Student: One feature of this target stands out to me: a tryptophan, large and aromatic, sitting in a helix where a binder can reach it. The target is the HTH tetR-type domain-containing protein from Actinomycetota, and the binder is a nanobody.
Target sequence: MTKTRGGRPSPTRLDRDTVVRAALDLLDEEGLDAVSTRAVATRLGVRMNTVLWHVKSKARLRELMADAIVGEVDLAGLPEDWRERAAELPRRLRRALLAHRDGASAVVGTHMAEPGTLRFSEALAAALIAGEVPRVAWTLRTLVHLTLGLVLEEQAGDGRLADALVEAPGDYPSLRAVADDLDPGGFAQRLDHGVTLVLRTL
Starting nanobody sequence: QVQLVQSGGGLVQAGGSLRLSCAASVRTLSDYLLGWYRQAPGKQRELVADIAPDDDTGYADSGKGRFTISRDNAKNTVYLQMNRLKPEDTAVYYCHANNVYSPSDEAWGQGTQVTVSS

In silico complex, binder last:
């Protein structure tokens, strides 16, 4: 049900979900820097105060967008085994972030107290608890930050550390010894590797 | 309800500067979308600049690069600094406030004349 705005007439009834969807469309079309309450108002053909009534500020809009992105993670059909669940949830988070231009950037640094984020975090925490993982809260954050960091790198594009290393003037024998693995590809495999390492001693 | 009292208009030569002020009757100015509008003779009132609760600012093309909106929450005052004024900037300028938590809490200032001589 759309809200009825007092005062000036508006034939279109807006709700918060419509505002957030418009912001996600702007994100996908133009990137995170283009997203503002002003840009959303322009896109929806409404006054800026109409958008601000629903989301209050640009910062709050960013939080709601981040929650919507994480809330796209499908929590159905998770593996029965706790270790397999703990690995699958980061994979699904990665896919949700990659579904949006600048998705990892839109999520990193936001407060995670909204329903979509809480449901994801609850599912991952439950898997870690079932595995009797020490320091569940810290492990949860580590897995989320690992996922965000890898997707940030993946979405940043063209930085090839191996190429930069070839041209570097210094002596870096350890990096040169592993240079074949320094290219940014293989992000899905790198995520699985990282999750395995985090859970290995647990 | 918010009440707005404006000051600062007048006559200025082309190329000159003016600062408009608008004092608000509330203690929570940061809850408001604040704006400056203008109305030239025979024309509709148009937005010049606005500033959101989180200080995000926007400018109409006519004043972009020349006009700056700002606010001082301690003084409950919003400002419009207008530089490099042109005769086409001649208009009555109005400040506007609208509470983002209570849309019916909306007000206009009384208006102030800005006249830019060629």
């Amino acid at each position: 049900m759309t809200k009825t705005r007092g005062g000036r007439p508006s034939p279109t009834r807006l709700d918060r979900d419509t505002v957030v969807r418009a912001a996600l469309d702007l994100l996908d079309e133009e990137g995170l820097d283009a997203v503002s309450t002003r840009a959303v108002a322009t896109r929806l053909g409404v006054r800026m105060n109409t958008v601000l009534w629903h989301v209050k500020s640009k910062a709050r809009l960013r939080e709601l967008m981040a929650d919507a992105i994480v809330g796209e993670v499908d929590l159905a059909g998770l593996p029965e085994d706790w270790r397999e669940r703990a690995a699958e949830l980061p994979r699904r988070l990665r896919r949700a972030l990659l579904a949006h231009r600048d998705g990892a950037s839109a999520v990193v640094g936001t407060h995670m107290a909204e329903p979509g984020t809480l449901r994801f975090s609850e599912a991952l925490a439950a898997a870690l608890i079932a595995g009797e993982v020490p320091r569940v809260a810290w492990t949860l954050r580590t897995l989320v930050h690992l996922t965000l960091g890898l997707v940030l790198e993946e979405q940043a594009g063209d930085g090839r550390l191996a190429d930069a290393l070839v041209e570097a003037p210094g002596d870096y024998p350890s990096l040169r010894a592993v240079a074949d693995d320094l290219d940014p590809g293989g992000f899905a495999q790198r995520l699985d590797h990282g999750v395995t390492l985090v859970l290995r001693t647990l | 309800q918010v009440q707005l009292v404006q000051s600062g208009g007048g006559l200025v030569q082309a190329g000159g500067s003016l600062r408009l002020s608008c004092a608000a009757s509330v203690r929570t100015l940061s809850d408001y979308l604040l704006g400056w509008y203008r109305q030239a003779p025979g024309k509709q009132r148009e937005l010049v600049a606005d500033i959101a609760p989180d200080d995000d600012t926007g400018y109409a093309d006519s004043g972009k690069g020349r006009f700056t909106i700002s606010r001082d929450n301690a003084k409950n005052t919003v400002y419009l600094q207008m530089n490099r004024l042109k005769p086409e900037d001649t208009a009555v300028y109005y400040c506007h406030a609208n509470n983002v938590y209570s849309p019916s809490d909306e007000a206009w200032g009384q208006g102030t004349q800005v006249t830019v001589s060629s």
How does the starting design use that tryptophan, and what surrounds it?

Tutor: The tryptophan is target W53, and the binder's P103, in CDR3, packs against it. Nearby, target M48, N49 and L52 form a mostly greasy helical patch that meets the binder's L33 from CDR1. V100 and P53 also reach L52, and N98 hydrogen-bonds N49. At the other end, target R38 forms a salt bridge with the binder's D50, in CDR2. Y101 lies against target K56. Every structure and every change in binding here is computed, not measured.

Student: For the first trial, take CDR2, with D54->W. D54 packs on target S57, and its side chain hydrogen-bonds the backbone of target K58. What does a bulky aromatic do there?

Tutor: The substitution is predicted to be tolerated, with no clear change in binding, so the baseline stays as it is. W54 only grazes S57, and the hydrogen bond to K58 is gone. Perhaps that polar contact contributes little, but the contacts alone don't settle why its loss costs nothing visible.

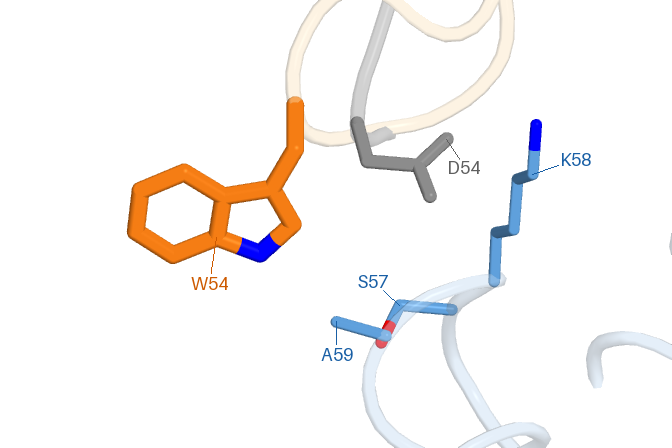
The D54->W substitution in close-up, with the old side chain in gray, the new one in orange, and target residues S57, K58 and A59 in blue. Throughout, dashed lines are the polar contacts of just the one model drawn; the description keeps to bonds found in a majority of the models.

Student: Next, CDR3 and N98->W. N98 makes a hydrogen bond to target N49, close to W53. What happens when a small polar residue gives way to a large aromatic one?

Tutor: Computed binding goes up, and W98 joins the baseline. The new side chain packs on both N49 and W53. The whole pose shifts too, and D54 now hydrogen-bonds the backbone of target A59. A likely reason for the gain is the broad aromatic surface W98 offers to W53, though the shift may contribute.

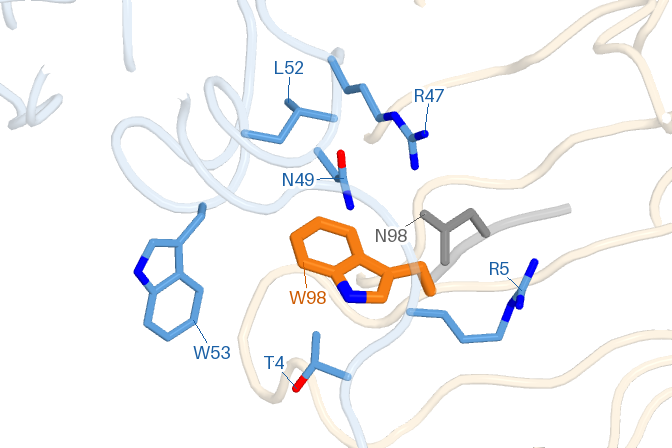
The N98->W substitution in close-up, with target residues T4, R5, R47, N49, L52 and W53.

Student: With W98 in place, consider D56->E in CDR2. The backbone of D56 hydrogen-bonds target R38. Does one extra carbon in the side chain matter if the charge is the same?

Tutor: Not noticeably: binding is predicted to hold level, and the baseline keeps D56. The longer E56 finds different partners, with hydrogen bonds to target S36 and T37 and packing on S36. The retained negative charge may explain why the position accepts the change, since R38 is close by.

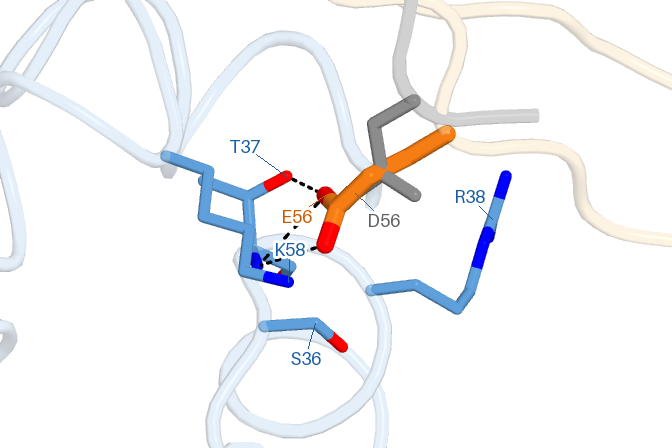
The D56->E substitution in close-up, with target residues S36, T37, R38 and K58.

Student: In CDR3, the E106->D trial also keeps the charge but shortens the side chain. E106 makes only a glancing contact with target K3. Is that contact worth anything?

Tutor: The model sees no clear difference, so E106 remains in the baseline. D106 has no lasting contact with the target. The pose shifts, D56 gains a salt bridge with R38, and D54 loses its bond to the backbone of A59. Little was at stake at position 106 itself, which probably explains the flat result.

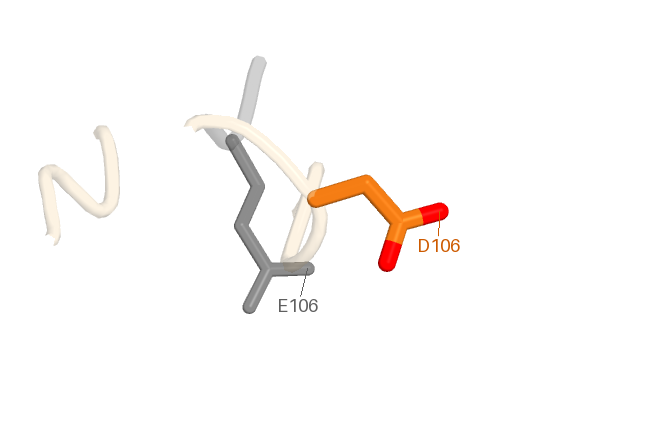
The E106->D substitution in close-up, with the old binder laid onto the new pose and no target residue near enough to be drawn.

Student: Back to CDR2 for P53->A. P53 packs on target L52. What if that side chain is trimmed to a single methyl group?

Tutor: That trim is predicted to diminish binding, and P53 stays. A53 has no steady contact with the target. The smaller side chain probably leaves L52 with less greasy surface to rest against.

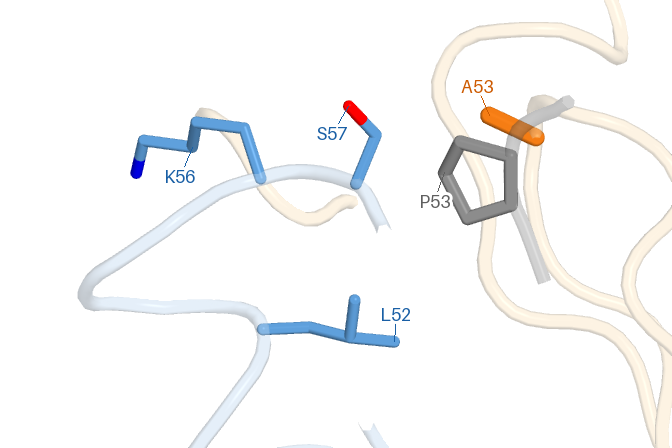
The P53->A substitution in close-up, with target residues L52, K56 and S57.

Student: In CDR1, L33->R puts a long, positively charged side chain where L33 packs on target N49 and L52. Can the patch accept it?

Tutor: It is predicted to be severely damaging, and the baseline keeps L33. The model can't settle on a reliable placement for the variant, so there are no new contacts to interpret. The likely problem is a charge placed against a largely greasy surface.

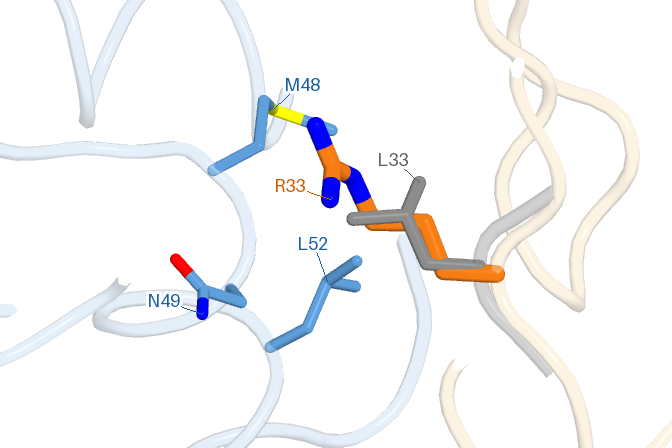
The L33->R substitution in close-up, with the variant laid onto the earlier design's pose and target residues M48, N49 and L52 shown.

Student: V100->N, in CDR3, swaps a greasy side chain for a polar one of similar size. V100 packs on target L52, and its backbone hydrogen-bonds K56. Which matters more here, polarity or shape?

Tutor: The substitution is predicted to destabilize the complex, so V100 stays. Yet N100 still packs on L52, keeps the backbone bond to K56, and adds a side-chain bond to K56's backbone. Elsewhere, D56 gains a salt bridge with R38 while D54 loses its bond to A59. The contact list therefore doesn't explain the loss; a polar group facing greasy L52 is one plausible cause.

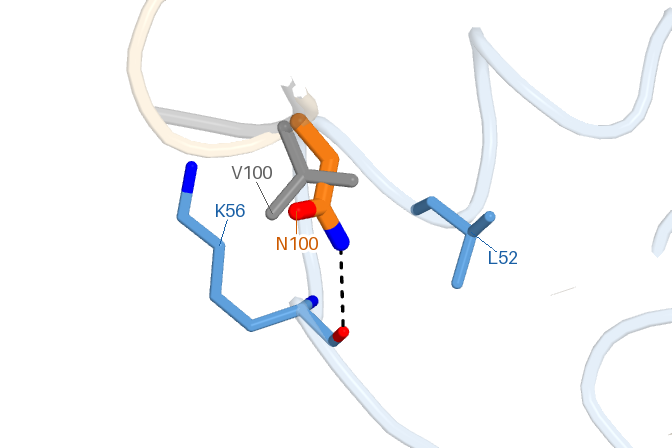
The V100->N substitution in close-up, with target residues L52 and K56.

Student: Position 56 again, this time D56->H. The starting point is the same backbone hydrogen bond to target R38, but now the side chain's negative charge goes. Does that matter?

Tutor: A great deal, according to the model: computed binding goes down sharply, and D56 is retained. No trustworthy pose emerges for H56. Since E56 was accepted, the missing negative charge beside R38 is a reasonable suspect, though without a reliable structure it stays a suspicion.

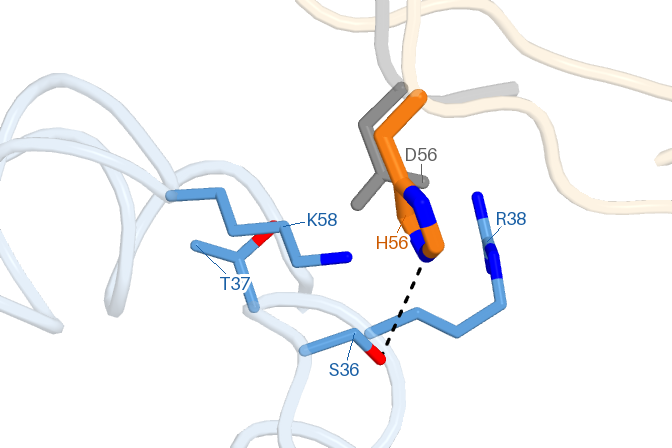
The D56->H substitution in close-up, with target residues S36, T37, R38 and K58.

Student: The E106->G trial goes further than the earlier change at this position, removing the side chain altogether. E106 still only brushes target K3. What does the model say?

Tutor: Binding is predicted to be essentially unchanged, and the baseline keeps E106. G106 makes no steady contact with the target. As with D106, there was probably too little contact here for its loss to register.

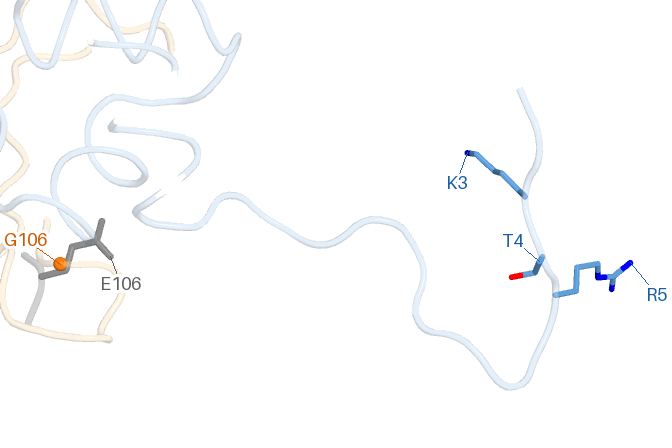
The E106->G substitution in close-up, with target residues K3, T4 and R5.

Student: Nearby in CDR3, S104->R adds length and positive charge where S104 has no steady contact with the target. Could the longer arm find a partner?

Tutor: It finds none that lasts. The substitution is predicted to be neutral, and S104 stays in the baseline. Reach and charge probably bring little when no target residue answers them.

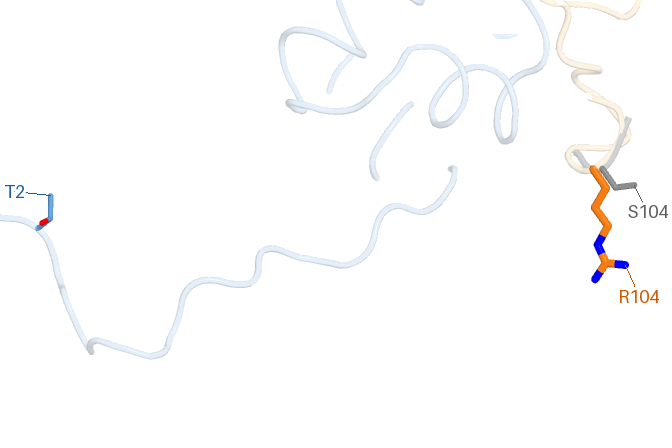
The S104->R substitution in close-up, with target residue T2.

Student: In CDR2, A52->D replaces a small greasy residue with an acid. A52 barely meets target M48 and L52. Is a charge welcome beside those two?

Tutor: It is predicted to boost binding, so D52 enters the baseline alongside W98. D52 hydrogen-bonds target T37 and packs on M48. D56 also gains a salt bridge with R38, while D54 loses its bond to A59. That same exchange accompanied E106->D and V100->N, and neither of those was predicted to be advantageous, so D52's own contact with polar T37 looks like the likelier source of the gain.

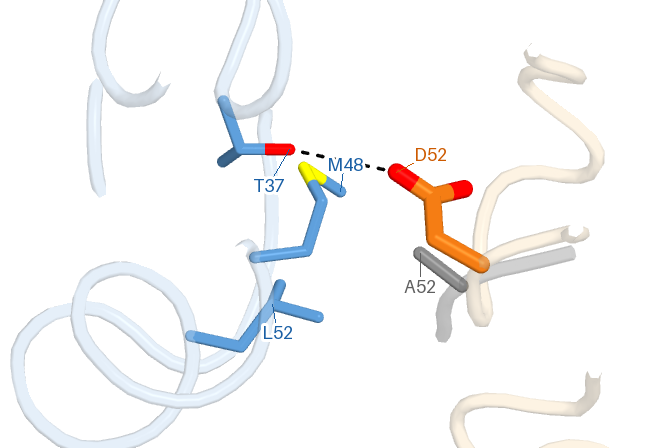
The A52->D substitution in close-up, with target residues T37, M48 and L52.

Student: From this baseline, Y101->S in CDR3 cuts an aromatic residue down to a small polar one. Y101 packs on target K56. Can serine stand in?

Tutor: The model says no: the change is predicted to be damaging, and Y101 remains. S101 has no steady contact with the target. It is probably too small to cover K56 as the larger tyrosine does.

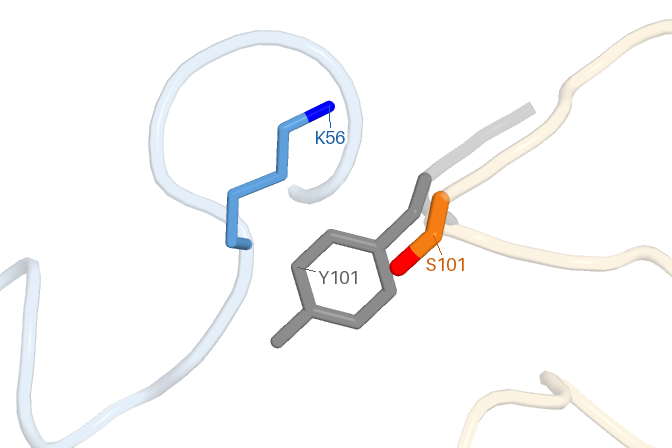
The Y101->S substitution in close-up, with target residue K56.

Student: The W98->H trial tests the aromatic position again. W98 packs on target N49 and W53; histidine is also a ring, but smaller and more polar. Is any ring enough?

Tutor: Apparently not. The substitution is predicted to destabilize the complex strongly, and W98 stays. H98 packs on N49 and hydrogen-bonds it, but the contact with W53 is gone. The original N98 also bonded N49 and was also predicted to bind less well than W98, so that bond doesn't seem to make up for tryptophan's larger greasy surface.

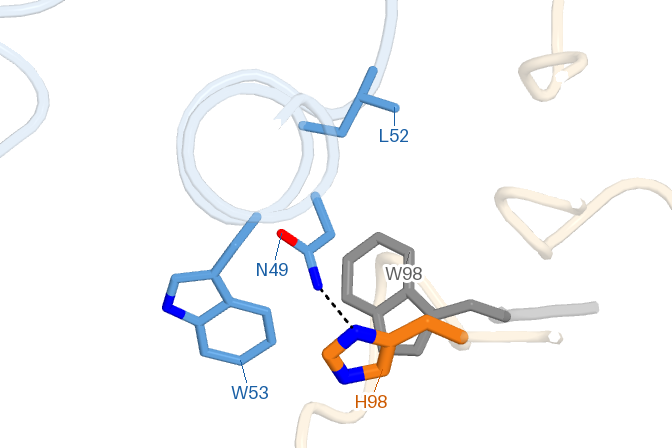
The W98->H substitution in close-up, with target residues N49, L52 and W53.

Student: D50->E, in CDR2, lengthens the acid that forms a salt bridge with target R38. Does the pairing survive?

Tutor: It does, and the substitution is predicted to be tolerated without a clear gain or loss, so D50 stays. E50 keeps the salt bridge and also packs on R38 and M48. The shared negative charge likely accounts for the similar result.

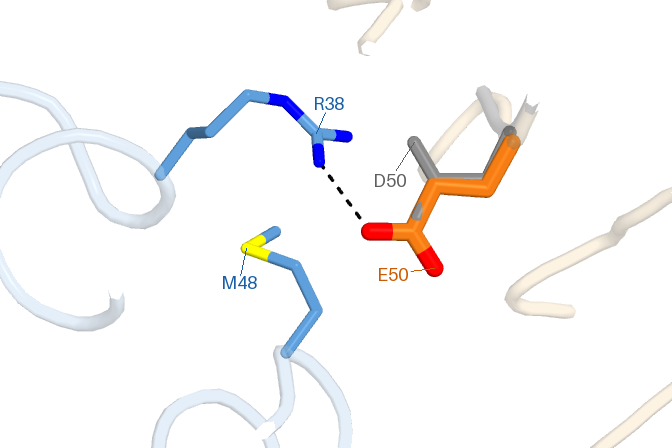
The D50->E substitution in close-up, with target residues R38 and M48.

Student: Also in CDR2, T57->V trades a hydroxyl for a methyl group. T57 only skims target R38 in this baseline. Does the change register?

Tutor: Predicted binding stays about where it was, and T57 is kept. The backbone of V57 hydrogen-bonds R38, but that brings no predicted benefit. The side chain's polarity seems to matter little here.

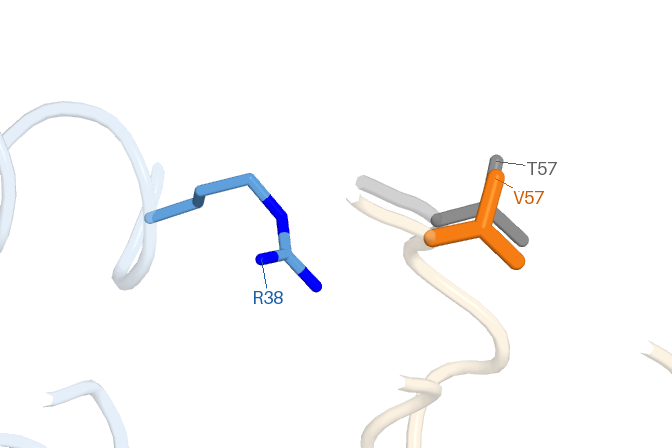
The T57->V substitution in close-up, with target residue R38.

Student: Which design comes out on top, then?

Tutor: The one carrying N98->W and A52->D, which is predicted to bind far better than the start. The model is moderately confident in its interface, and whether it truly binds is unknown.
Best design sequence: QVQLVQSGGGLVQAGGSLRLSCAASVRTLSDYLLGWYRQAPGKQRELVADIDPDDDTGYADSGKGRFTISRDNAKNTVYLQMNRLKPEDTAVYYCHAWNVYSPSDEAWGQGTQVTVSS

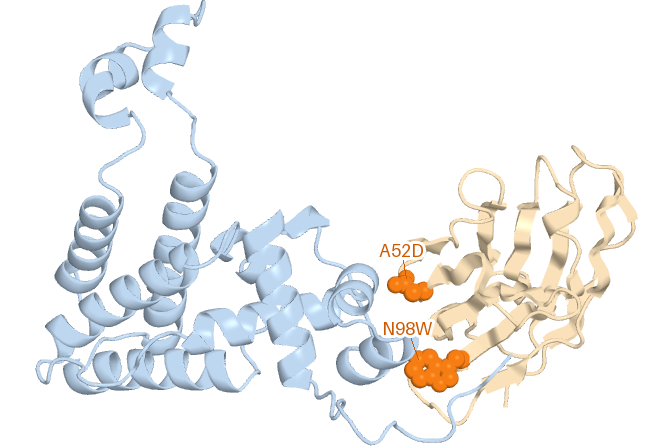
The whole final complex, with the target in pale blue, the binder in pale orange, and the side chains that differ from the start as orange spheres.

Student: So what does this target want from a binder?

Tutor: The predictions favor greasy surface over the helical patch and negative charge near R38. Position 98 favors a large aromatic: tryptophan meets W53 and N49, while asparagine and histidine both fall short. Position 33 suits a greasy side chain against M48, N49 and L52, and arginine is the choice to avoid. Proline at 53 and valine at 100 are preferred over alanine and asparagine near L52, though the contacts leave the valine result partly unexplained. At 101, tyrosine covers K56 where serine can't.

Near R38, an acid suits position 50, and aspartate or glutamate will do. Position 56 also accepts either acid but not histidine. At 52, aspartate is favored over alanine, probably through T37. Positions 54, 57, 104 and 106 look forgiving of the few changes tried, so they are less promising places to seek gains. P103 packs on W53 in both the starting and final designs, but no substitution tests it, so its importance remains open.